# Fitting an antibody Fv to a BrnT family toxin

The site on this bacterial BrnT family toxin poses a mixed chemical problem. Aromatic and aliphatic side chains lie among acidic ones, across helices, strands and loops. A binder has to cover the greasy surfaces without burying a carboxylate or backbone group that has no polar partner.

Target sequence: MKLVWDTQKRNKNLQKHGLAFEDADQVFMRPTLEFLDDRFEYGEDRWIAIGMLGVQCVALVYTEQGEALRVISMRKATKEEQNAYEKAVLF

Starting Fv: VH: EVQLLESGGGLVQPGGSLRLSCAASGITLDSSNSMYWVRQAPGKGLEWIGSILNGGGDTTYYADSAKGRFTISRDNSKNTLYLQMNSLRAEDTAVYYCARGRMPYKYYLSLWGQGTLVTVSS VL: DIQMTQSPSSLSASVGDRVTITCQASESNPYSYLAWYQQKPGKAPKLLIYRTSYLQSGVPSRFSGSGSGTDFTLTISSLQPEDFATYYCQQVYYKGGFIVTFGGGTKVEIK

Computed backbone of the complex, before any changes:
Amino acid sequence: MKLVWDTQKRNKNLQKHGLAFEDADQVFMRPTLEFLDDRFEYGEDRWIAIGMLGVQCVALVYTEQGEALRVISMRKATKEEQNAYEKAVLF
Amino acid sequence: EVQLLESGGGLVQPGGSLRLSCAASGITLDSSNSMYWVRQAPGKGLEWIGSILNGGGDTTYYADSAKGRFTISRDNSKNTLYLQMNSLRAEDTAVYYCARGRMPYKYYLSLWGQGTLVTVSS
Amino acid sequence: DIQMTQSPSSLSASVGDRVTITCQASESNPYSYLAWYQQKPGKAPKLLIYRTSYLQSGVPSRFSGSGSGTDFTLTISSLQPEDFATYYCQQVYYKGGFIVTFGGGTKVEIK
């Protein structure tokens, strides 16, 4: 899987959330719960993947860019998101 | 050229077993490709059998009609998806398709093979 | 179990007619990712519509999709001879695991 990102966004995300976009491929190597991010009109289809990075449940926002996926943000999942992930993937 | 090619179909007796193959070319079975088995009995509609989502892992999901009898697996070295069918019944007679959804649109089956016929008959 | 009910099961129409096919889910799904497929005799299905209303690349603009909640519609605004086919809706559910459900199909015959 080819991943791309904006370097300034990657650095801001690492500073704010302690999560590096370089690790996003590890999230996609495991089961993910995915849905469309319709909170705003972005001018593109943005997706939220709820998945695991090590023992941490994370929310990863991304979009399609050519043959690659462009990583937009990654943060710790909320309790609600983690519960939804567990119900969808584990049960 | 991106293609899926099913093989391994044929005539089998009830209670028998059969393994179907789906060879992928032009794509690599990885986390960007979710793979699906869908069957169609003669004159009937489409029925989802099972899936491997985010092709980098081995997490599989099955329809109730397949649970306990069918197993989806893959061999990354051969870029091939498999469907092992055991305890076959007459109602399993169908054309079996493999299909692919590509991230981020993994739920939409944008690429299909041409199918392989399985006939379960005495 | 979540059921997808497709109506009508078959129809006959003339070239140029507006054709409407409906798909109804037995319950609402907040992760609704509805798709429509076309299948011609002896061929594999072909994706027409994804995410309820978006045309797949190469699909003519006479096809459109709409709907929300439990009720979804495929419309062919001006039926062409090459549109003779069976049409299927498809939805994905996350309910104690991952489930894919197809509608029963609608066979469209040209008069």
């Amino acid at each position: 899987m080819k991943l791309v990102w904006d370097t300034q966004k990657r650095n801001k995300n690492l500073q704010k959330h302690g999560l590096a976009f370089e690790d996003a491929d590890q999230v996609f190597m495991r089961p993910t719960l995915e849905f469309l991010d319709d909170r705003f009109e972005y001018g593109e289809d943005r997706w939220i993947a709820i998945g695991m990075l090590g023992v941490q449940c994370v929310a990863l926002v991304y979009t399609e860019q050519g043959e690659a996926l462009r990583v937009i943000s990654m943060r710790k999942a909320t309790k609600e998101e983690q519960n939804a992930y567990e119900k969808a993937v584990l049960f | 050229e991106v293609q899926l090619l099913e093989s391994g179909g044929g005539l089998v007796q009830p209670g028998g077993s059969l393994r179907l193959s789906c060879a992928a070319s032009g794509i690599t079975l990885d986390s960007s490709n979710s793979m699906y088995w869908v069957r169609q009995a003669p004159g009937k509609g489409l029925e989802w059998i099972g899936s491997i989502l985010n092709g980098g892992g081995d997490t599989t999901y099955y329809a109730d009609s397949a649970k306990g009898r069918f197993t989806i697996s893959r061999d990354n070295s051969k870029n091939t998806l498999y469907l092992q069918m055991n305890s076959l019944r007459a109602e399993d007679t169908a054309v079996y398709y493999c299909a692919r959804g590509r991230m981020p649109y993994k739920y939409y089956l944008s690429l299909w093979g041409q199918g392989t016929l399985v006939t379960v008959s005495s | 179990d979540i059921q997808m009910t497709q109506s009508p099961s078959s129809l006959s129409a003339s070239v140029g007619d507006r054709v409407t096919i409906t798909c109804q889910a037995s319950e609402s799904n907040p992760y609704s990712y509805l798709a429509w497929y076309q299948q011609k005799p002896g061929k594999a299905p072909k994706l027409l519509i994804y995410r309820t209303s978006y045309l797949q690349s190469g699909v003519p603009s006479r096809f459109s999709g709409s709907g929300s909640g439990t009720d979804f519609t495929l419309t062919i605004s001006s039926l062409q001879p090459e549109d003779f086919a069976t049409y299927y809706c498809q939805q994905v559910y996350y309910k104690g695991g991952f489930i894919v459900t197809f509608g029963g199909g609608t066979k469209v015959e040209i008069k």

Binder residues are marked HC (heavy chain) or LC (light chain), and unmarked residues belong to the target. Numbering is sequential along each chain rather than following an antibody scheme. All structures and binding effects here are computed by a model, not measured.

At the start, HC M103 and HC P104 in CDR-H3 cover a patch that includes F28, W47, Y62 and L69, while LC Y31, LC Y33 and LC Y94 reach L33, F35 and A88. Each mutant adds two substitutions to the best design so far and is compared with it, so an outcome belongs to the pair.

Mutant 1. G to A at HC position 57 (CDR-H2) and Y to R at HC position 105 (CDR-H3) come out far ahead in the prediction. HC Y105 lay against W47 and hydrogen-bonded to D45. The arginine keeps W47 and forms a salt bridge with E64, a plausible fit for a long cation beside a ring and an acid. HC A57 makes no lasting contact. The binder also repositions, and LC R51 loses its salt bridge to D45. Both substitutions are carried forward.

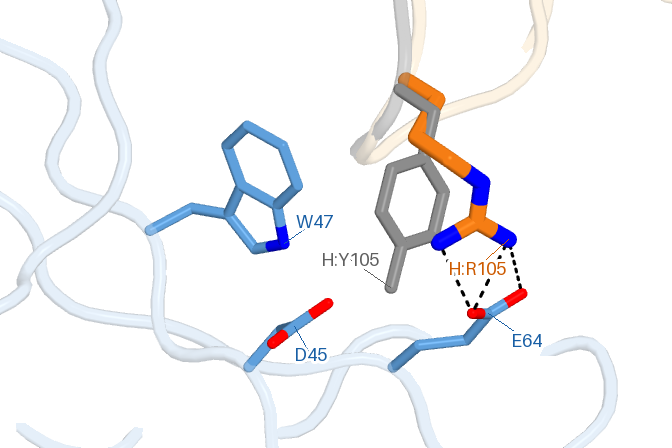
Y to R at HC position 105 near D45, W47 and E64, with the old side chain gray, the new one orange and target residues blue. Throughout, dashed lines are the polar contacts of just the one model drawn; the text follows the consensus of the predictions, so the two can differ.

Mutant 2. With S to Y at HC position 32 and S to V at HC position 34, both in CDR-H1, the design comes out ahead in the prediction. HC S32 reached only M1, whereas the tyrosine spans M1, L3, F28 and L69. Covering this hydrophobic patch is the likeliest benefit, though HC V34, which has no persistent target contact, could help indirectly. Both are kept.

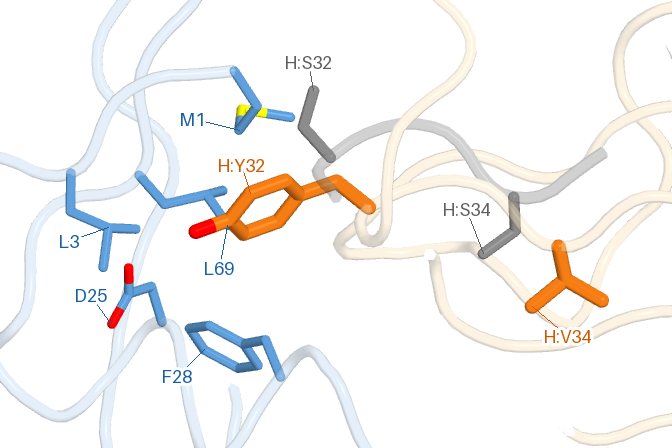
S to Y at HC position 32 and S to V at HC position 34, with M1, L3, D25, F28 and L69.

Mutant 3. A to G at HC position 57 and Y to F at LC position 94 (CDR-L3) fall far behind in the prediction. LC Y94 touched P31, L33, A88 and V89, and phenylalanine holds only the last two. The hydroxyl may help seat the ring. Neither residue at HC position 57 holds the target, but glycine could loosen that loop.

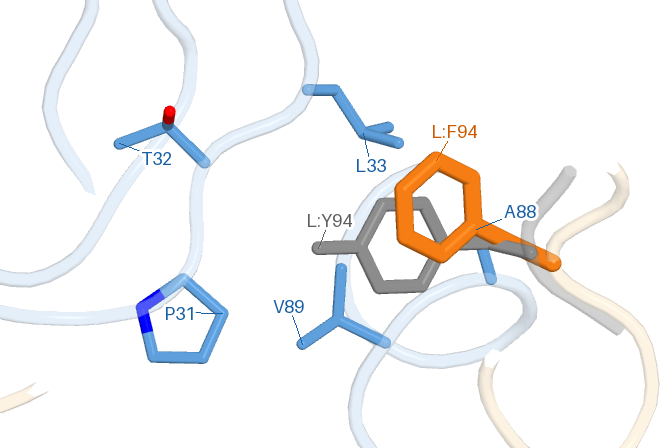
Y to F at LC position 94, with P31, T32, L33, A88 and V89.

Mutant 4. M to Y at HC position 103 and Y to L at LC position 31 (CDR-L1) come out behind in the prediction. HC M103 fitted against F28, Y62 and L69, while the stiffer tyrosine meets M1 and F28. LC L31 retains L33 but gives up F35, A84 and A88. HC Y32 also trades L3 and F28 for D25 and M29. Reduced hydrophobic coverage could explain the result.

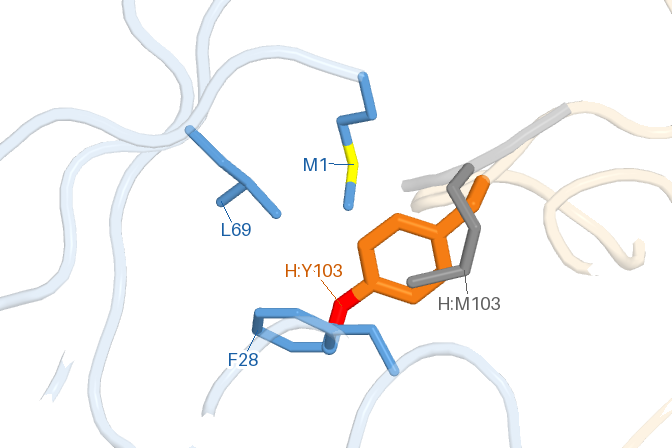
M to Y at HC position 103 near M1, F28 and L69, with the old binder laid onto the new pose.

Mutant 5. Y to L at HC position 32, paired with Y to H at LC position 33 (CDR-L1), ends up behind in the prediction. The leucine keeps only M1 from the tyrosine's broad patch, and HC M103 slips off Y62 and L69. LC H33 gains F35 and W47 but lacks the old hydrogen bond to the E34 backbone. Its new contacts apparently do not offset the losses.

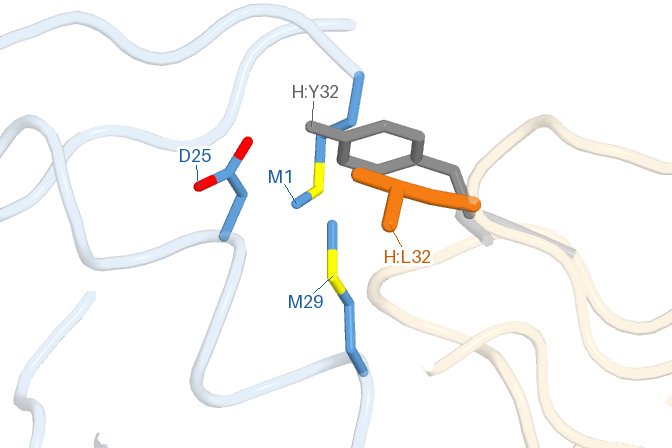
Y to L at HC position 32 near M1, D25 and M29, with the old binder overlaid on the new pose.

Mutant 6. Y to L at LC position 31 and R to K at LC position 51 (CDR-L2) put the design far behind in the prediction. Both positions disengage: the first from L33, F35, A84 and A88, the second from L36. Lysine preserves the charge, but it is shorter than arginine and lacks the flat guanidinium group, so shape may matter here.

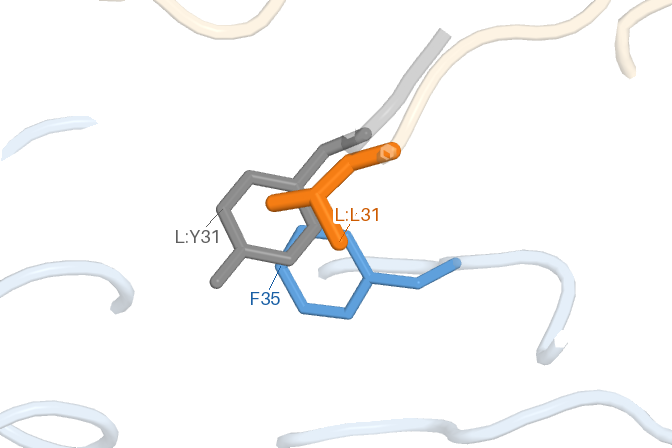
Y to L at LC position 31 near F35, with the old binder laid onto the new pose.

Mutant 7. The mutant with P to G at LC position 30 (CDR-L1) and Y to L at LC position 94 lands far behind in the prediction. Leucine keeps V89 but loses P31, L33 and A88, suggesting that it cannot span what the ring did. LC position 30 has no stable contact either way, although glycine may make the loop floppier. A new hydrogen bond from LC K95 to the F91 backbone does not rescue the design.

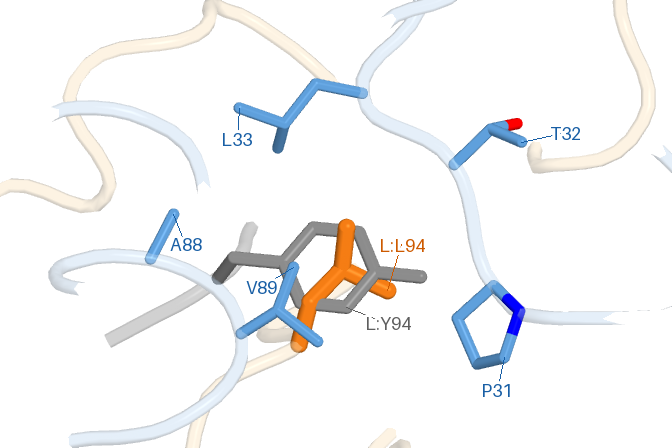
Y to L at LC position 94, with P31, T32, L33, A88 and V89.

Mutant 8. R to N at HC position 102 and P to M at HC position 104, both in CDR-H3, come out behind in the prediction. Short, neutral asparagine loses the arginine's salt bridge to E67 and its contact with M1. Methionine keeps E64 but exchanges W47 and Y62 for L69. The binder settles differently, perhaps because proline no longer constrains the loop.

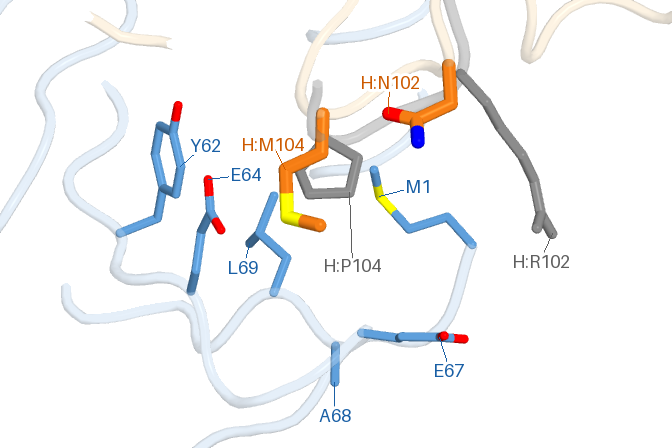
P to M at HC position 104 and R to N at HC position 102 near M1, Y62, E64, E67 and L69, with the old binder overlaid on the new pose.

Mutant 9. Y to I at LC position 31 and Y to F at LC position 94 leave the design behind in the prediction. Isoleucine retains L33 and F35 but misses the helix residues A84 and A88, and LC F94 loses P31. Each covers less of the target than its tyrosine did, which probably accounts for the decline.

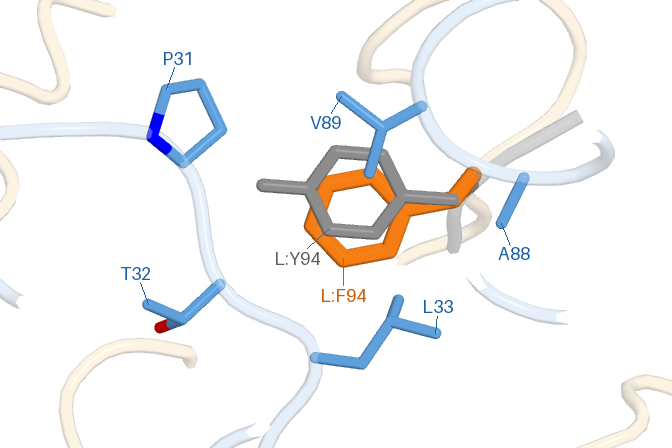
Y to F at LC position 94, shown with P31, T32, L33, A88 and V89.

Mutant 10. Combining Y to M at HC position 107 (CDR-H3) with R to H at LC position 51 puts the mutant behind in the prediction. HC Y107 hydrogen-bonded to the T32 backbone and rested against E34, but methionine only grazes T32. LC H51 still meets L36, yet it is probably neutral, which may suit this acidic neighborhood less well.

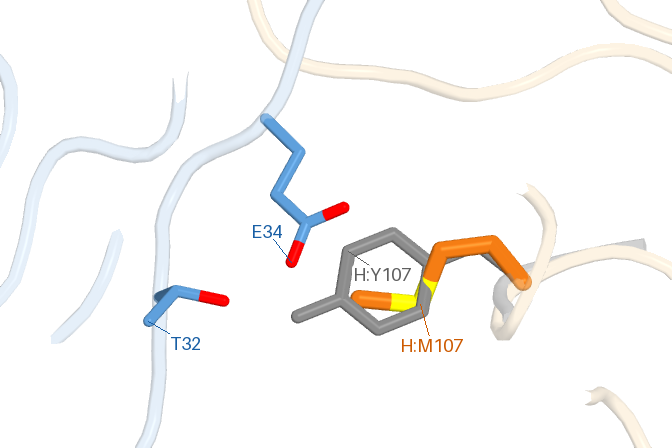
Y to M at HC position 107, with T32 and E34.

Mutant 11. Y to F at LC position 31 and Y to F at LC position 33 come out ahead in the prediction. LC F31 keeps L33, F35 and A88, loses A84, and makes a backbone-to-backbone hydrogen bond with E34. LC F33 gives up the tyrosine's bond to that backbone and adds F35 and W47. Removing the hydroxyls may let both rings settle against the strands. HC Y32 moves from L3 and F28 to M29 and a hydrogen bond with D25, but it did that in mutant 4 too. Both phenylalanines are carried forward.

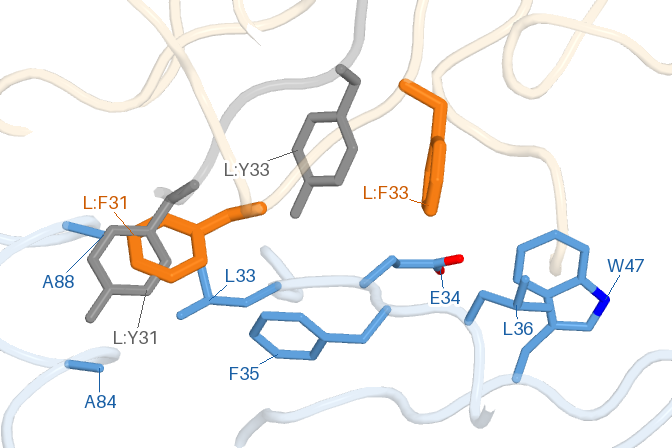
Y to F at LC positions 31 and 33, with L33, E34, F35, W47, A84 and A88.

Mutant 12. S to W at HC position 31 (CDR-H1) and M to W at HC position 103 come out far behind in the prediction. HC W31 adds D25 to the serine's contact with M29. HC W103 keeps M1 and F28 and swaps M29 for L69. Meanwhile HC Y32 loses M29, HC L53 loses R30 and HC P104 loses F28, so the bulky rings seem to displace their neighbors.

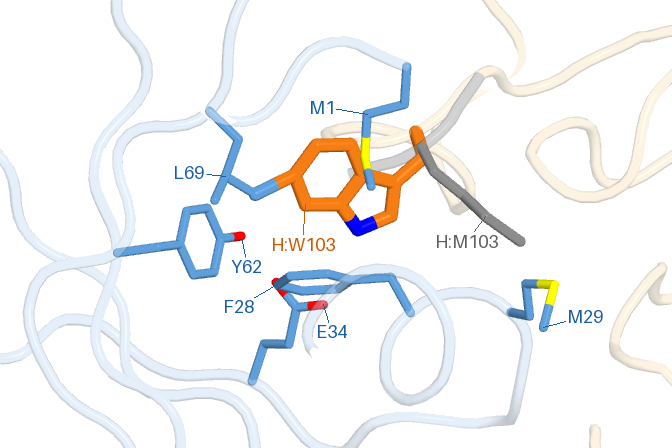
M to W at HC position 103, with M1, F28, M29, E34, Y62 and L69.

Mutant 13. G to I at HC position 55 (CDR-H2) and R to I at HC position 102 drop far behind in the prediction. HC G55 made a backbone-to-backbone hydrogen bond with M29, which disappears with isoleucine. A branched side chain may prevent the close approach or loop shape that the bond needs. HC R102 was by now only brushing M1, so contacts say little about its part.

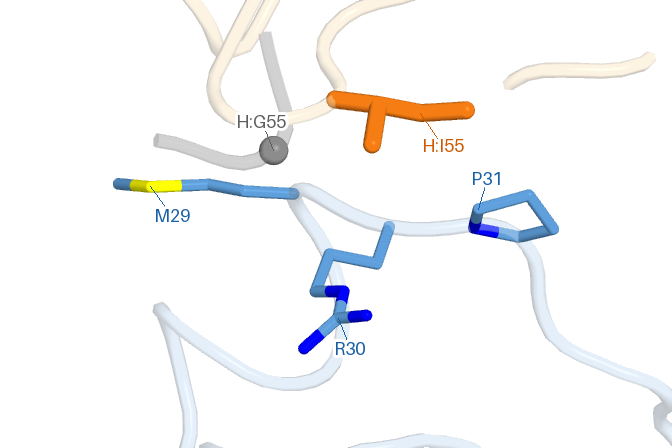
G to I at HC position 55, with M29, R30 and P31.

Mutant 14. After P to I at LC position 30 and R to L at LC position 51, the design is far behind in the prediction. In the best design so far, LC R51 forms salt bridges with E34 and E64, hydrogen-bonds to Y62 and lies against W47. Leucine touches L36 and W47 but offers the acids nothing, probably a major cost. LC I30 also loses the proline's faint contact with E34 and F35.

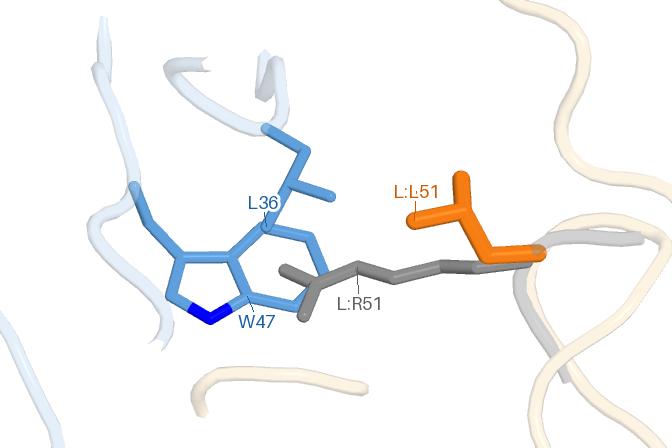
R to L at LC position 51 near L36 and W47, with the old binder laid onto the new pose.

Mutant 15. Y to M at HC position 107 and F to Y at LC position 33 finish far behind in the prediction. Methionine again forfeits the hydrogen bond to the T32 backbone. LC Y33 regains its bond to the E34 backbone and keeps W47, but no longer nestles against E34 and F35. HC L53 and HC K106 also lose contacts along R30 to T32, suggesting a looser grip on that loop.

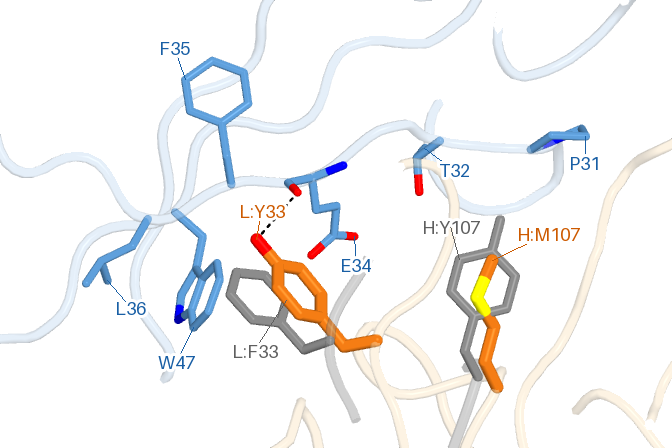
F to Y at LC position 33 and Y to M at HC position 107, with T32, E34, F35 and W47.

Mutant 16. P to L at HC position 104 and Y to D at HC position 107 come out far behind in the prediction. Leucine keeps F28 and L69 but leaves Y62 and E64 for L3 and D25, and the binder changes its seating. Aspartate loses the bond to T32, and its negative charge may be unwelcome on this acidic face.

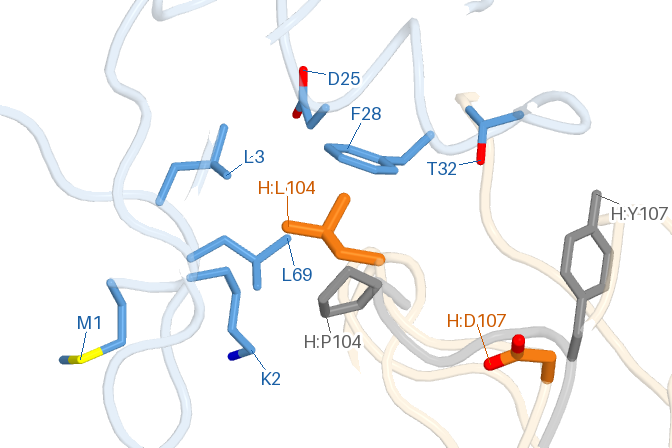
P to L at HC position 104 and Y to D at HC position 107, with L3, D25, F28, T32 and L69.

Mutant 17. R to Q at HC position 102 and S to V at LC position 32 (CDR-L1) come out behind in the prediction. The arginine's glancing contact with M1 disappears, while valine, like serine, just skims E34. These small changes explain little. Indirect effects may matter more, since HC M103 loses M1, HC K106 loses some contact with T32, and LC Y94 loses a hydrogen bond to the T32 backbone.

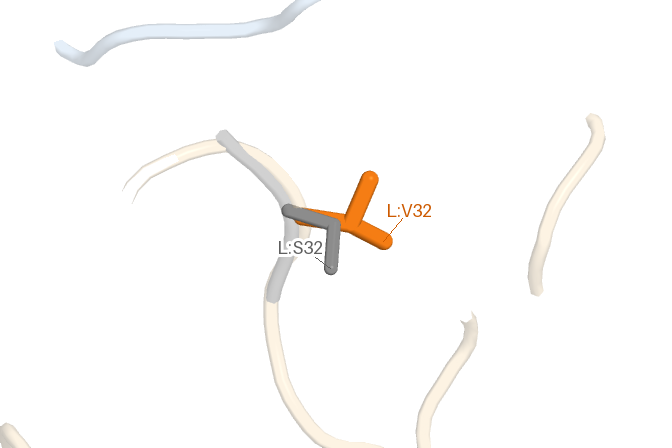
S to V at LC position 32, with no target residue close enough to be drawn.

Mutant 18. L to F at HC position 53 (CDR-H2) and K to W at HC position 106 (CDR-H3) end far behind in the prediction. HC F53 covers R30 and P31 just as leucine did. HC K106 hydrogen-bonded to T32 and to the backbones of F28 and R30. Tryptophan still bonds to T32 and touches P31, but misses those two backbone groups, which a slender lysine with its terminal amine seems better able to reach.

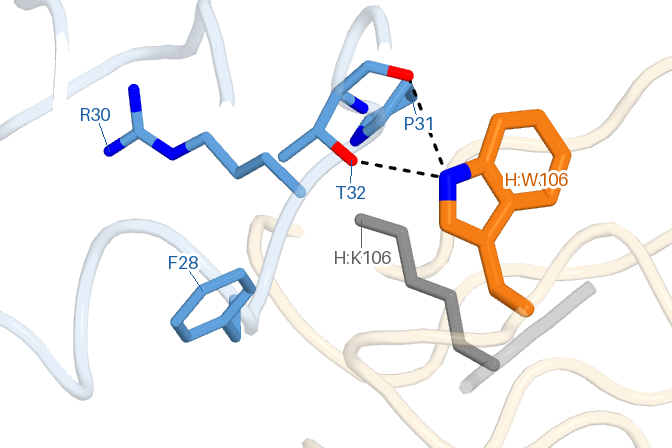
K to W at HC position 106, with F28, R30, P31 and T32.

The best design overall is mutant 11, which comes out far ahead of the start in the prediction and has a confidently modelled interface. It carries HC Y32, HC V34, HC A57, HC R105, LC F31 and LC F33.

Final Fv: VH: EVQLLESGGGLVQPGGSLRLSCAASGITLDSYNVMYWVRQAPGKGLEWIGSILNGGADTTYYADSAKGRFTISRDNSKNTLYLQMNSLRAEDTAVYYCARGRMPRKYYLSLWGQGTLVTVSS VL: DIQMTQSPSSLSASVGDRVTITCQASESNPFSFLAWYQQKPGKAPKLLIYRTSYLQSGVPSRFSGSGSGTDFTLTISSLQPEDFATYYCQQVYYKGGFIVTFGGGTKVEIK

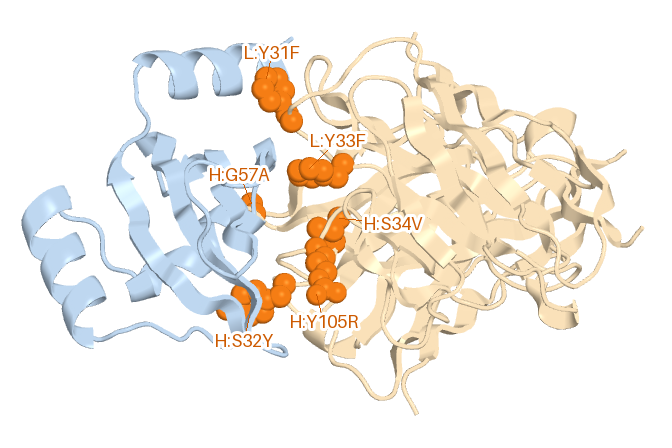
The final complex, with the target pale blue, the binder pale orange and side chains that differ from the start as orange spheres.

So what does this target want from a binder? On its hydrophobic surfaces, the predictions favor phenylalanines at LC positions 31 and 33, which together cover L33, F35, W47 and A88, and tyrosine at LC position 94 against L33, A88 and V89. The patch around M1, F28, M29 and L69 suits a tyrosine at HC position 32, a flexible methionine at HC position 103 and a compact proline at HC position 104.

For the acids, the predictions favor arginines: LC R51 between E34 and E64, and HC R105 at E64. The stretch from F28 to T32 calls for backbone hydrogen-bond partners, supplied by HC G55, HC K106, HC Y107 and LC Y94.

The models argue against replacing the contacting rings with aliphatic side chains, adding bulk at HC positions 55, 103 or 106, and removing the arginines or loop prolines, even those with little direct contact. Because the substitutions came in pairs, each of these single-position preferences remains an inference from predicted binding.